Client: The target is a bacterial nucleotidyltransferase substrate binding protein like protein: MPERDEANLLALLDAARRIRRYVSEVSSADEFGSNELVFDATLMNLVVVGEMVSRLTPELRTQHPEIDWQRVKDMRNLIAHDYLGIDAEEVWQICQSDVPLLEAQLEAILRQVQAHKQ

The starting minibinder is: KRRNISLEQLRRFIRKILKILVEESKATGAKDYYLEVAKDIAEYFAEKFGFEEELEDLEELVEEFFEEN

Consultant: Every structure and outcome here is a computational prediction, not an assay result.

Client: The first mutant is F49A, in the binder's second helix, where Phe49 rests against the target's Tyr83. What happens?

Consultant: The modelled interaction gets weaker. Ala49 makes no lasting contact, probably because a methyl group cannot reach the target. The starting design remains the parent.

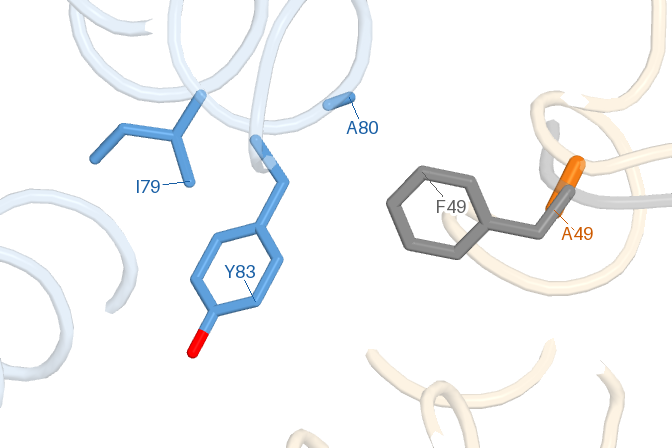
F49A beside the target's Ile79, Ala80 and Tyr83, with old side chains gray, new ones orange and target residues blue. These views use one predicted model apiece and draw its polar contacts as dashes; the description keeps to bonds found in a majority of the models.

Client: What about K16E, E24Y, Y44N and K48L together? In the first helix, Lys16 and Glu24 form salt bridges with the target's Asp40 and Arg18. In the second, Tyr44 touches its Arg76, Asn77 and Ala80, and Lys48 its Ala80.

Consultant: This mutant ranks lower, and the binder shifts. Glu16 loses contact, while Tyr24 hydrogen-bonds to the target's Asp14, Asn44 to its Glu51 and Arg76, and Leu48 meets its Ile79 and Ala80. Losing both salt bridges may outweigh those gains, though no substitution is isolated.

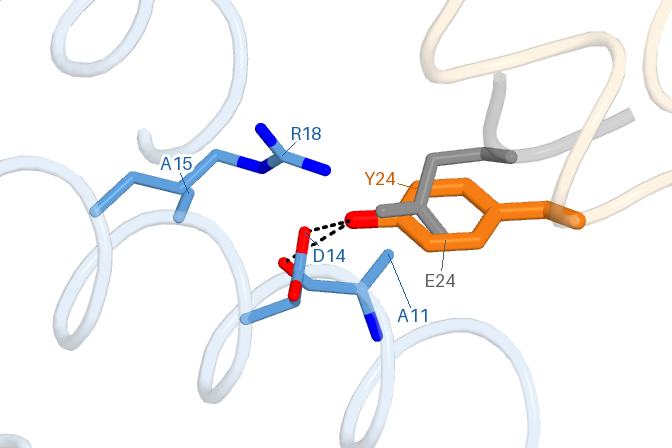
E24Y with the target's Ala11, Asp14, Ala15 and Arg18.

Client: Next come I20V, I41L, Y44F and K48A. Ile20 lies against the target's Met44, Asn45 and Val48, and Ile41 against its Glu51. Tyr44 hydrogen-bonds to its Asn77, and Lys48 touches its Ala80.

Consultant: The modelled interface improves, making this the parent. Val20 keeps the target's Asn45 and Val48, and Leu41 adds its Val47. Phe44 gives up the hydrogen bond but stays on Arg76 and Ala80, which Ala48 only grazes. Better nonpolar fit is plausible, but the credit belongs to the set.

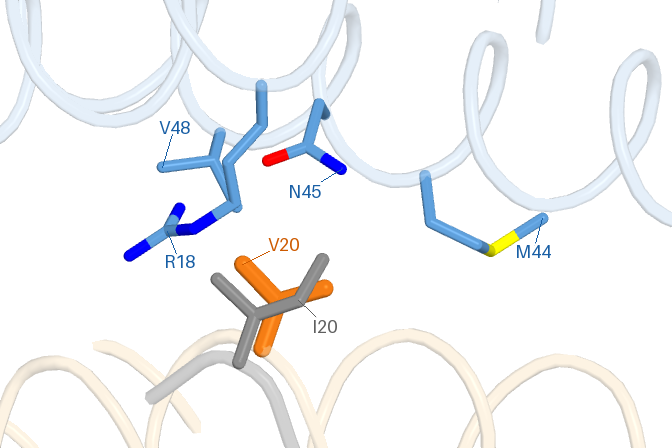
I20V with the target's Arg18, Met44, Asn45 and Val48.

Client: And R2N? Arg2, in the binder's opening loop, hydrogen-bonds to the backbone of the target's His81.

Consultant: The ranking is essentially unchanged, so the parent stays. Asn2 has no steady partner, suggesting that this bond from a chain end contributes little.

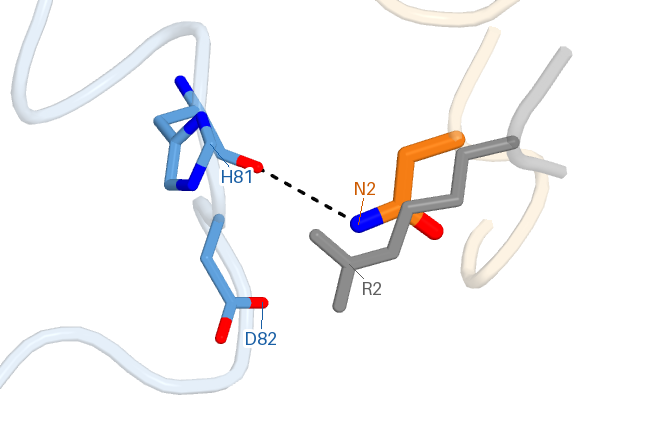
R2N near the target's His81 and Asp82.

Client: How do I17V, Y34M, E36V and V37F fare? Ile17 sits on the target's Met44 and Val47, and Val37 on its Met52 and Arg55. Tyr34 brushes its Ala7, Ala11 and Met52, and Glu36 its Arg55.

Consultant: They are strongly disfavored by the calculation, which finds no reliable binding arrangement. Phe37 might crowd the interface while Val17 underfills it, but these effects cannot be separated.

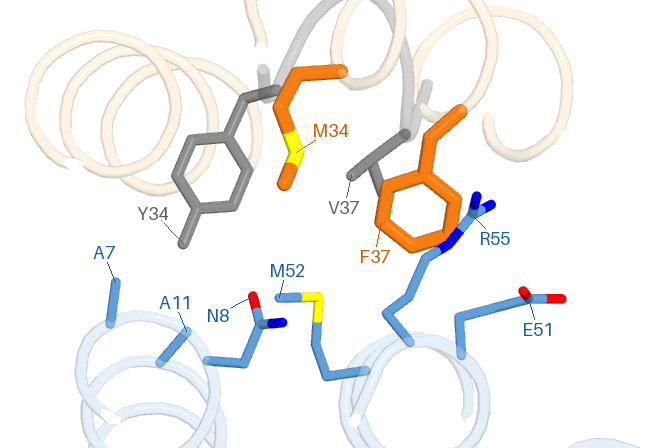
V37F and Y34M with target residues including Ala11, Met52 and Arg55.

Client: Now D40Y. The binder's Asp40, in the second helix, forms a salt bridge with the target's Arg55, close to its similarly charged Glu51.

Consultant: It comes out far behind in the prediction, with no dependable placement. Tyrosine removes the charge that pairs with Arg55, and its bulk may compound the loss.

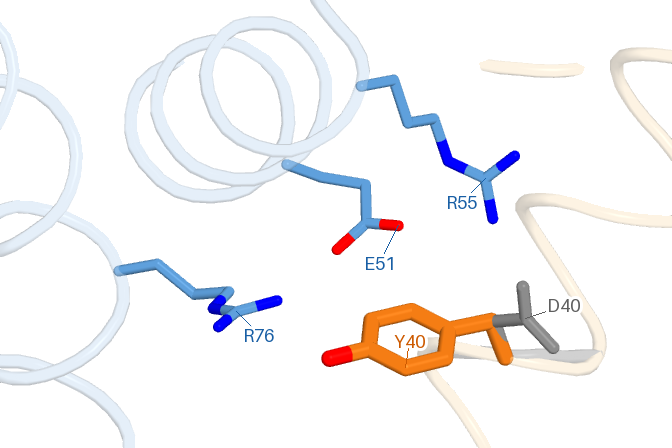
D40Y overlaid on the parent's pose, with the target's Glu51, Arg55 and Arg76.

Client: What does I5M do? Ile5, in the opening loop, leans on the target's Leu84.

Consultant: The modelled interaction gets stronger, and this mutant becomes the parent. Met5 touches both Tyr83 and Leu84 of the target, and the binder's Lys16 gains a hydrogen bond to Tyr83. A longer, flexible side chain probably spans this hydrophobic loop better.

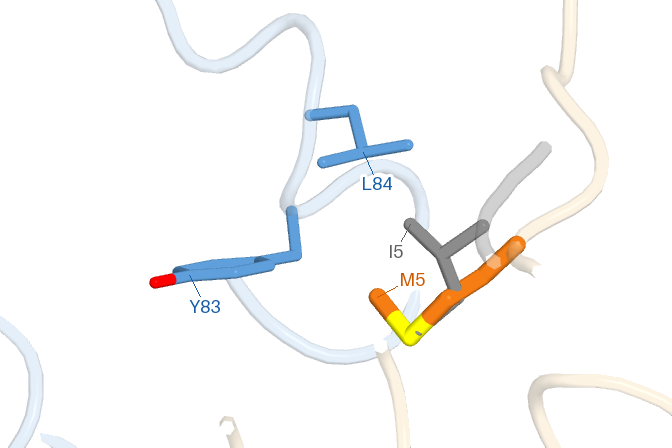
I5M with the target's Tyr83 and Leu84.

Client: Then K16W. Lys16 pairs with the target's Asp40, lies along its Met44 and has that bond to Tyr83.

Consultant: The modelled interface deteriorates sharply. Trp16 touches the target's Ala41 instead, and the binder's Met5 loses Leu84. Lysine offers both a greasy stem and a positive tip, a combination that a bulky neutral ring apparently cannot replace.

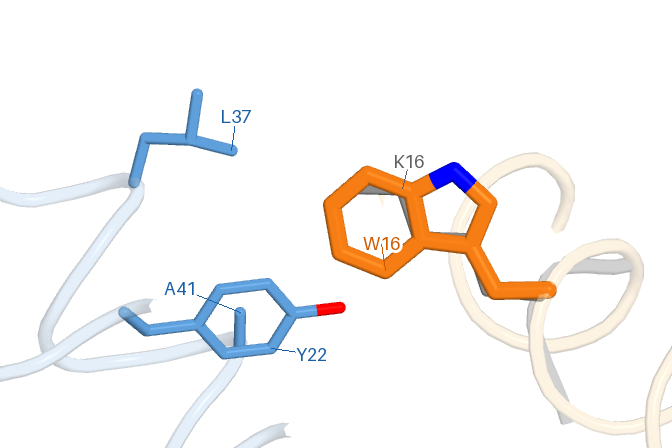
K16W with the target's Tyr22, Leu37 and Ala41, the parent overlaid on the mutant's pose.

Client: What about D40N, at the binder's aspartate that pairs with the target's Arg55?

Consultant: It ranks lower. Asn40 only skims the target's Glu51 and Arg55. The binder's Glu36 takes up a salt bridge with Arg55, while Met5 loses the target's Leu84. Since asparagine is about the size of aspartate, the charge itself seems to matter.

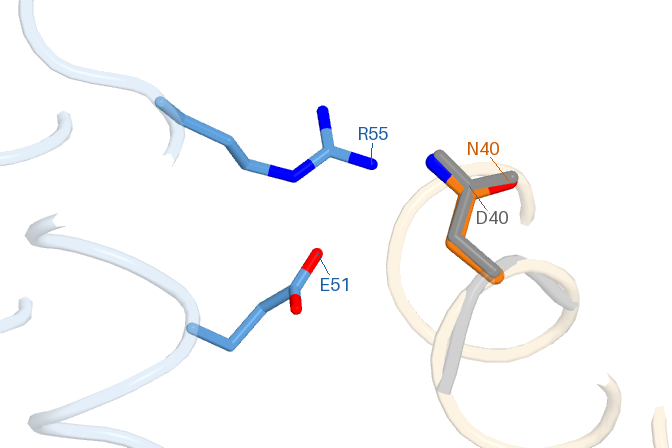
D40N with the target's Glu51 and Arg55.

Client: Next are K1A, I17T, L21K and F44Y. Lys1 has no stable contact, and Leu21 just reaches the target's Val48. Ile17 rests on its Met44 and Val47, and Phe44 on its Arg76 and Ala80.

Consultant: This mutant falls far behind in the prediction, without a trustworthy pose. Tyr44 was compatible with the starting pose, so I suspect polar Thr17 and charged Lys21 beside a hydrophobic patch, though neither is isolated.

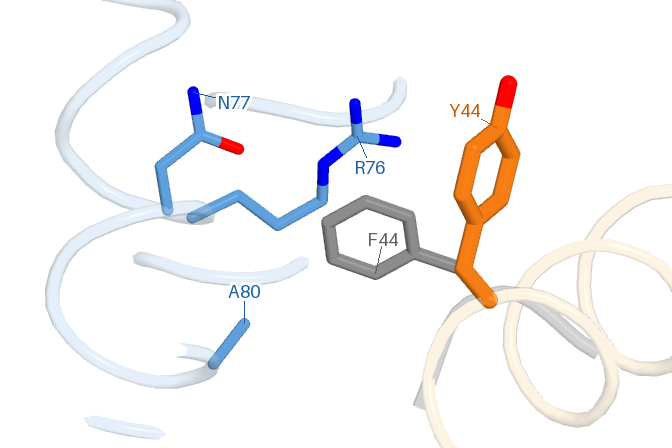
F44Y overlaid on the parent's pose, with the target's Arg76, Asn77 and Ala80.

Client: And I17L alone, changing the isoleucine that sits on the target's Met44 and Val47?

Consultant: It is favored by the calculation and becomes the parent. Leu17 keeps the same partners, and the binder's Lys16 loses its bond to the target's Tyr83, so the contacts do not explain the gain. Leucine may fit more comfortably, and it generally suits helices better than isoleucine, valine or threonine.

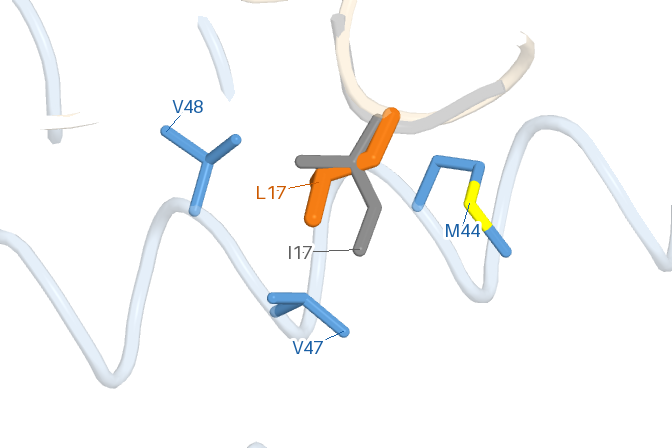
I17L with the target's Met44, Val47 and Val48.

Client: What happens with Y33F? Tyr33, in the second helix, hydrogen-bonds to the target's Asn8.

Consultant: The modelled interaction gets weaker. Phe33 nestles against the target's Ala7, Asn8, Ala11 and Met52, but cannot form that bond, and the binder's Val20 slips from Asn45 and Val48 toward Met44. The hydroxyl may help hold the binder in register.

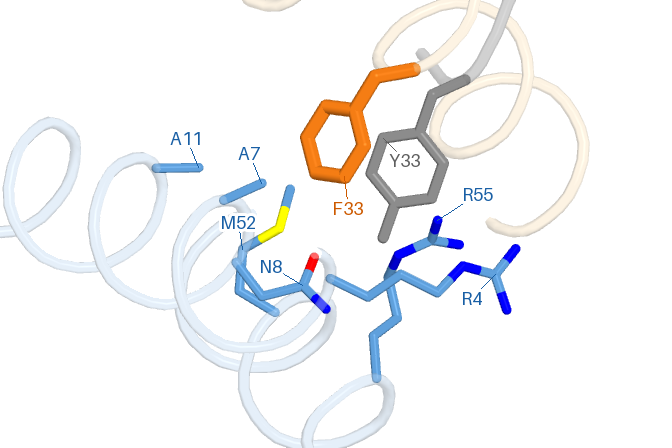
Y33F with target residues including Ala7, Asn8, Ala11 and Met52.

Client: Consider K16Y, Y33E, Y34V and D40V. Lys16 and the binder's Asp40 pair with the target's Asp40 and Arg55, respectively. Tyr33 bonds to its Asn8, and Tyr34 grazes its Ala7, Ala11 and Met52.

Consultant: The mutant ranks much lower, and no convincing complex emerges. Positions 16, 33 and 40 each proved sensitive alone, so losing their polar contacts together is a likely cause, with the shares unknown.

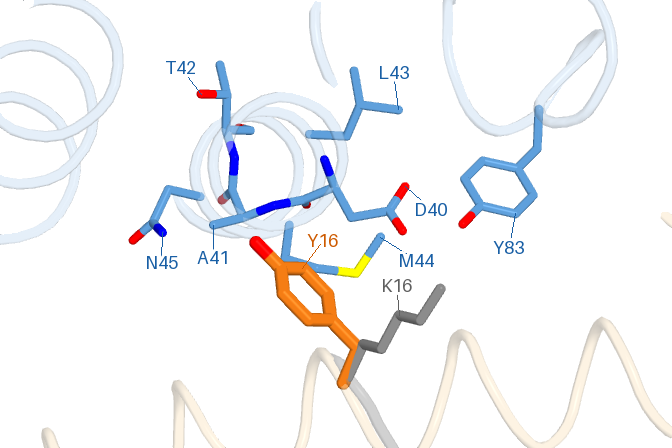
K16Y overlaid on the parent's pose, with target residues including Asp40, Met44 and Tyr83.

Client: How about F49Q? In this parent, Phe49 touches the target's Ala80 and Tyr83.

Consultant: It comes out about level in the prediction and is not kept. Gln49 hydrogen-bonds to the backbone of the target's Ala80, while the binder's Phe44 and Ala48 pick up its Asn77 and His81. These contacts may compensate for the ring in a way alanine could not in the starting design.

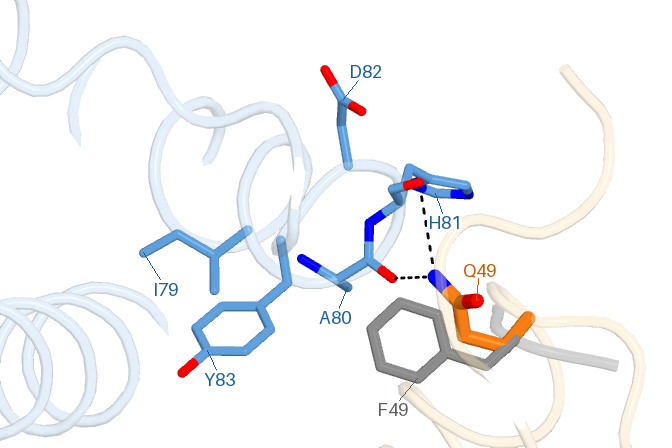
F49Q with target residues including Ala80, His81 and Tyr83.

Client: And L41Y? Leu41, in the second helix, fits against the target's Val47 and Glu51.

Consultant: The calculation heavily disfavors it and yields no credible pose. A site that accepts isoleucine and leucine probably lacks room for a rigid ring with a hydroxyl.

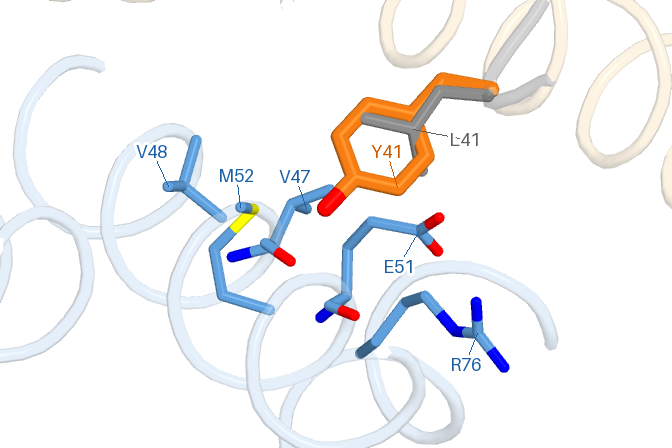
L41Y overlaid on the parent's pose, with target residues including Val47, Val48 and Glu51.

Client: What about D57E? Asp57, in the third helix, has no regular contact with the target.

Consultant: The modelled interaction holds steady, and the parent stays. Glu57 makes no lasting contact either, as expected for a conservative substitution away from the interface.

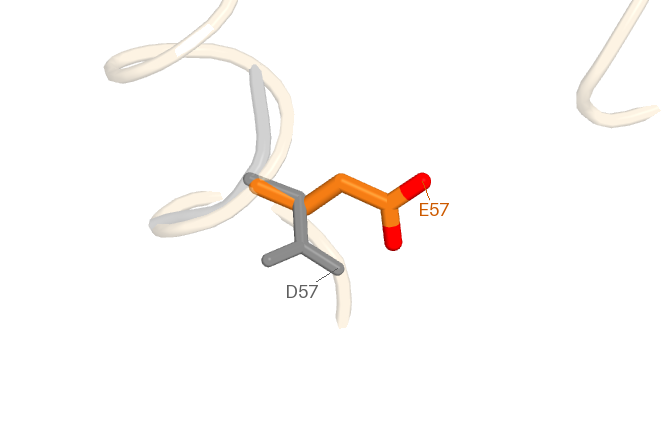
D57E, with no target residue close enough to draw.

Client: And Y34W? Tyr34, in the second helix, lightly touches the target's Ala7, Ala11 and Met52.

Consultant: It ranks about the same and is not carried forward. Trp34 settles more fully on Ala11 and Met52, so extra bulk seems tolerated here without being rewarded.

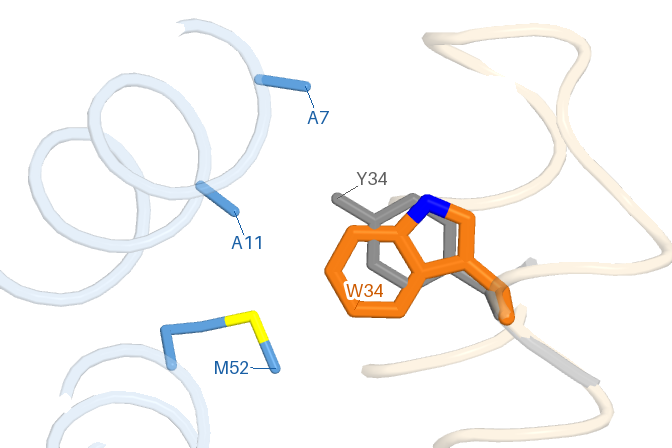
Y34W with the target's Ala7, Ala11 and Met52.

Client: Which design is best overall?

Consultant: The parent carrying I5M, I17L, I20V, I41L, Y44F and K48A. It ranks far higher than the start, with a confidently predicted interface: KRRNMSLEQLRRFIRKLLKVLVEESKATGAKDYYLEVAKDLAEFFAEAFGFEEELEDLEELVEEFFEEN

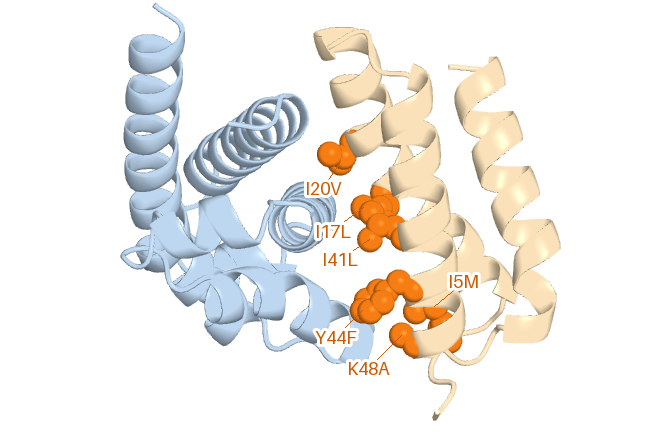
The final complex, with the target pale blue, the binder pale orange and substituted side chains as orange spheres.

Client: So what does this target want from a binder?

Consultant: The predictions favor a hydrophobic center with polar anchors around it. The binder's Phe13, Leu17, Val20, Leu41 and Phe45 cover the target's Met44, Val47, Val48 and Ile79, while Val37 meets its Met52 and Phe44 its Arg76 and Ala80. Leucine at 17 and methionine at 5, on the target's Tyr83 and Leu84, are each favored individually. Val20, Leu41, Phe44 and Ala48 are supported only as a group, and Phe13 and Phe45 only by their contacts.

For anchors, they favor lysine at 16 facing the target's Asp40, aspartate at 40 facing its Arg55, and tyrosine at 33 facing its Asn8. The binder's Glu24 also pairs with the target's Arg18, though it is never varied alone. Position 49 appears to need enough reach to make contact, whether as phenylalanine or glutamine, while 2, 34 and 57 tolerate the single substitutions tried.

The calculations argue against neutralizing position 40, dropping the hydroxyl at 33, shrinking 49 to alanine, or putting large aromatic rings at 16, 40 or 41.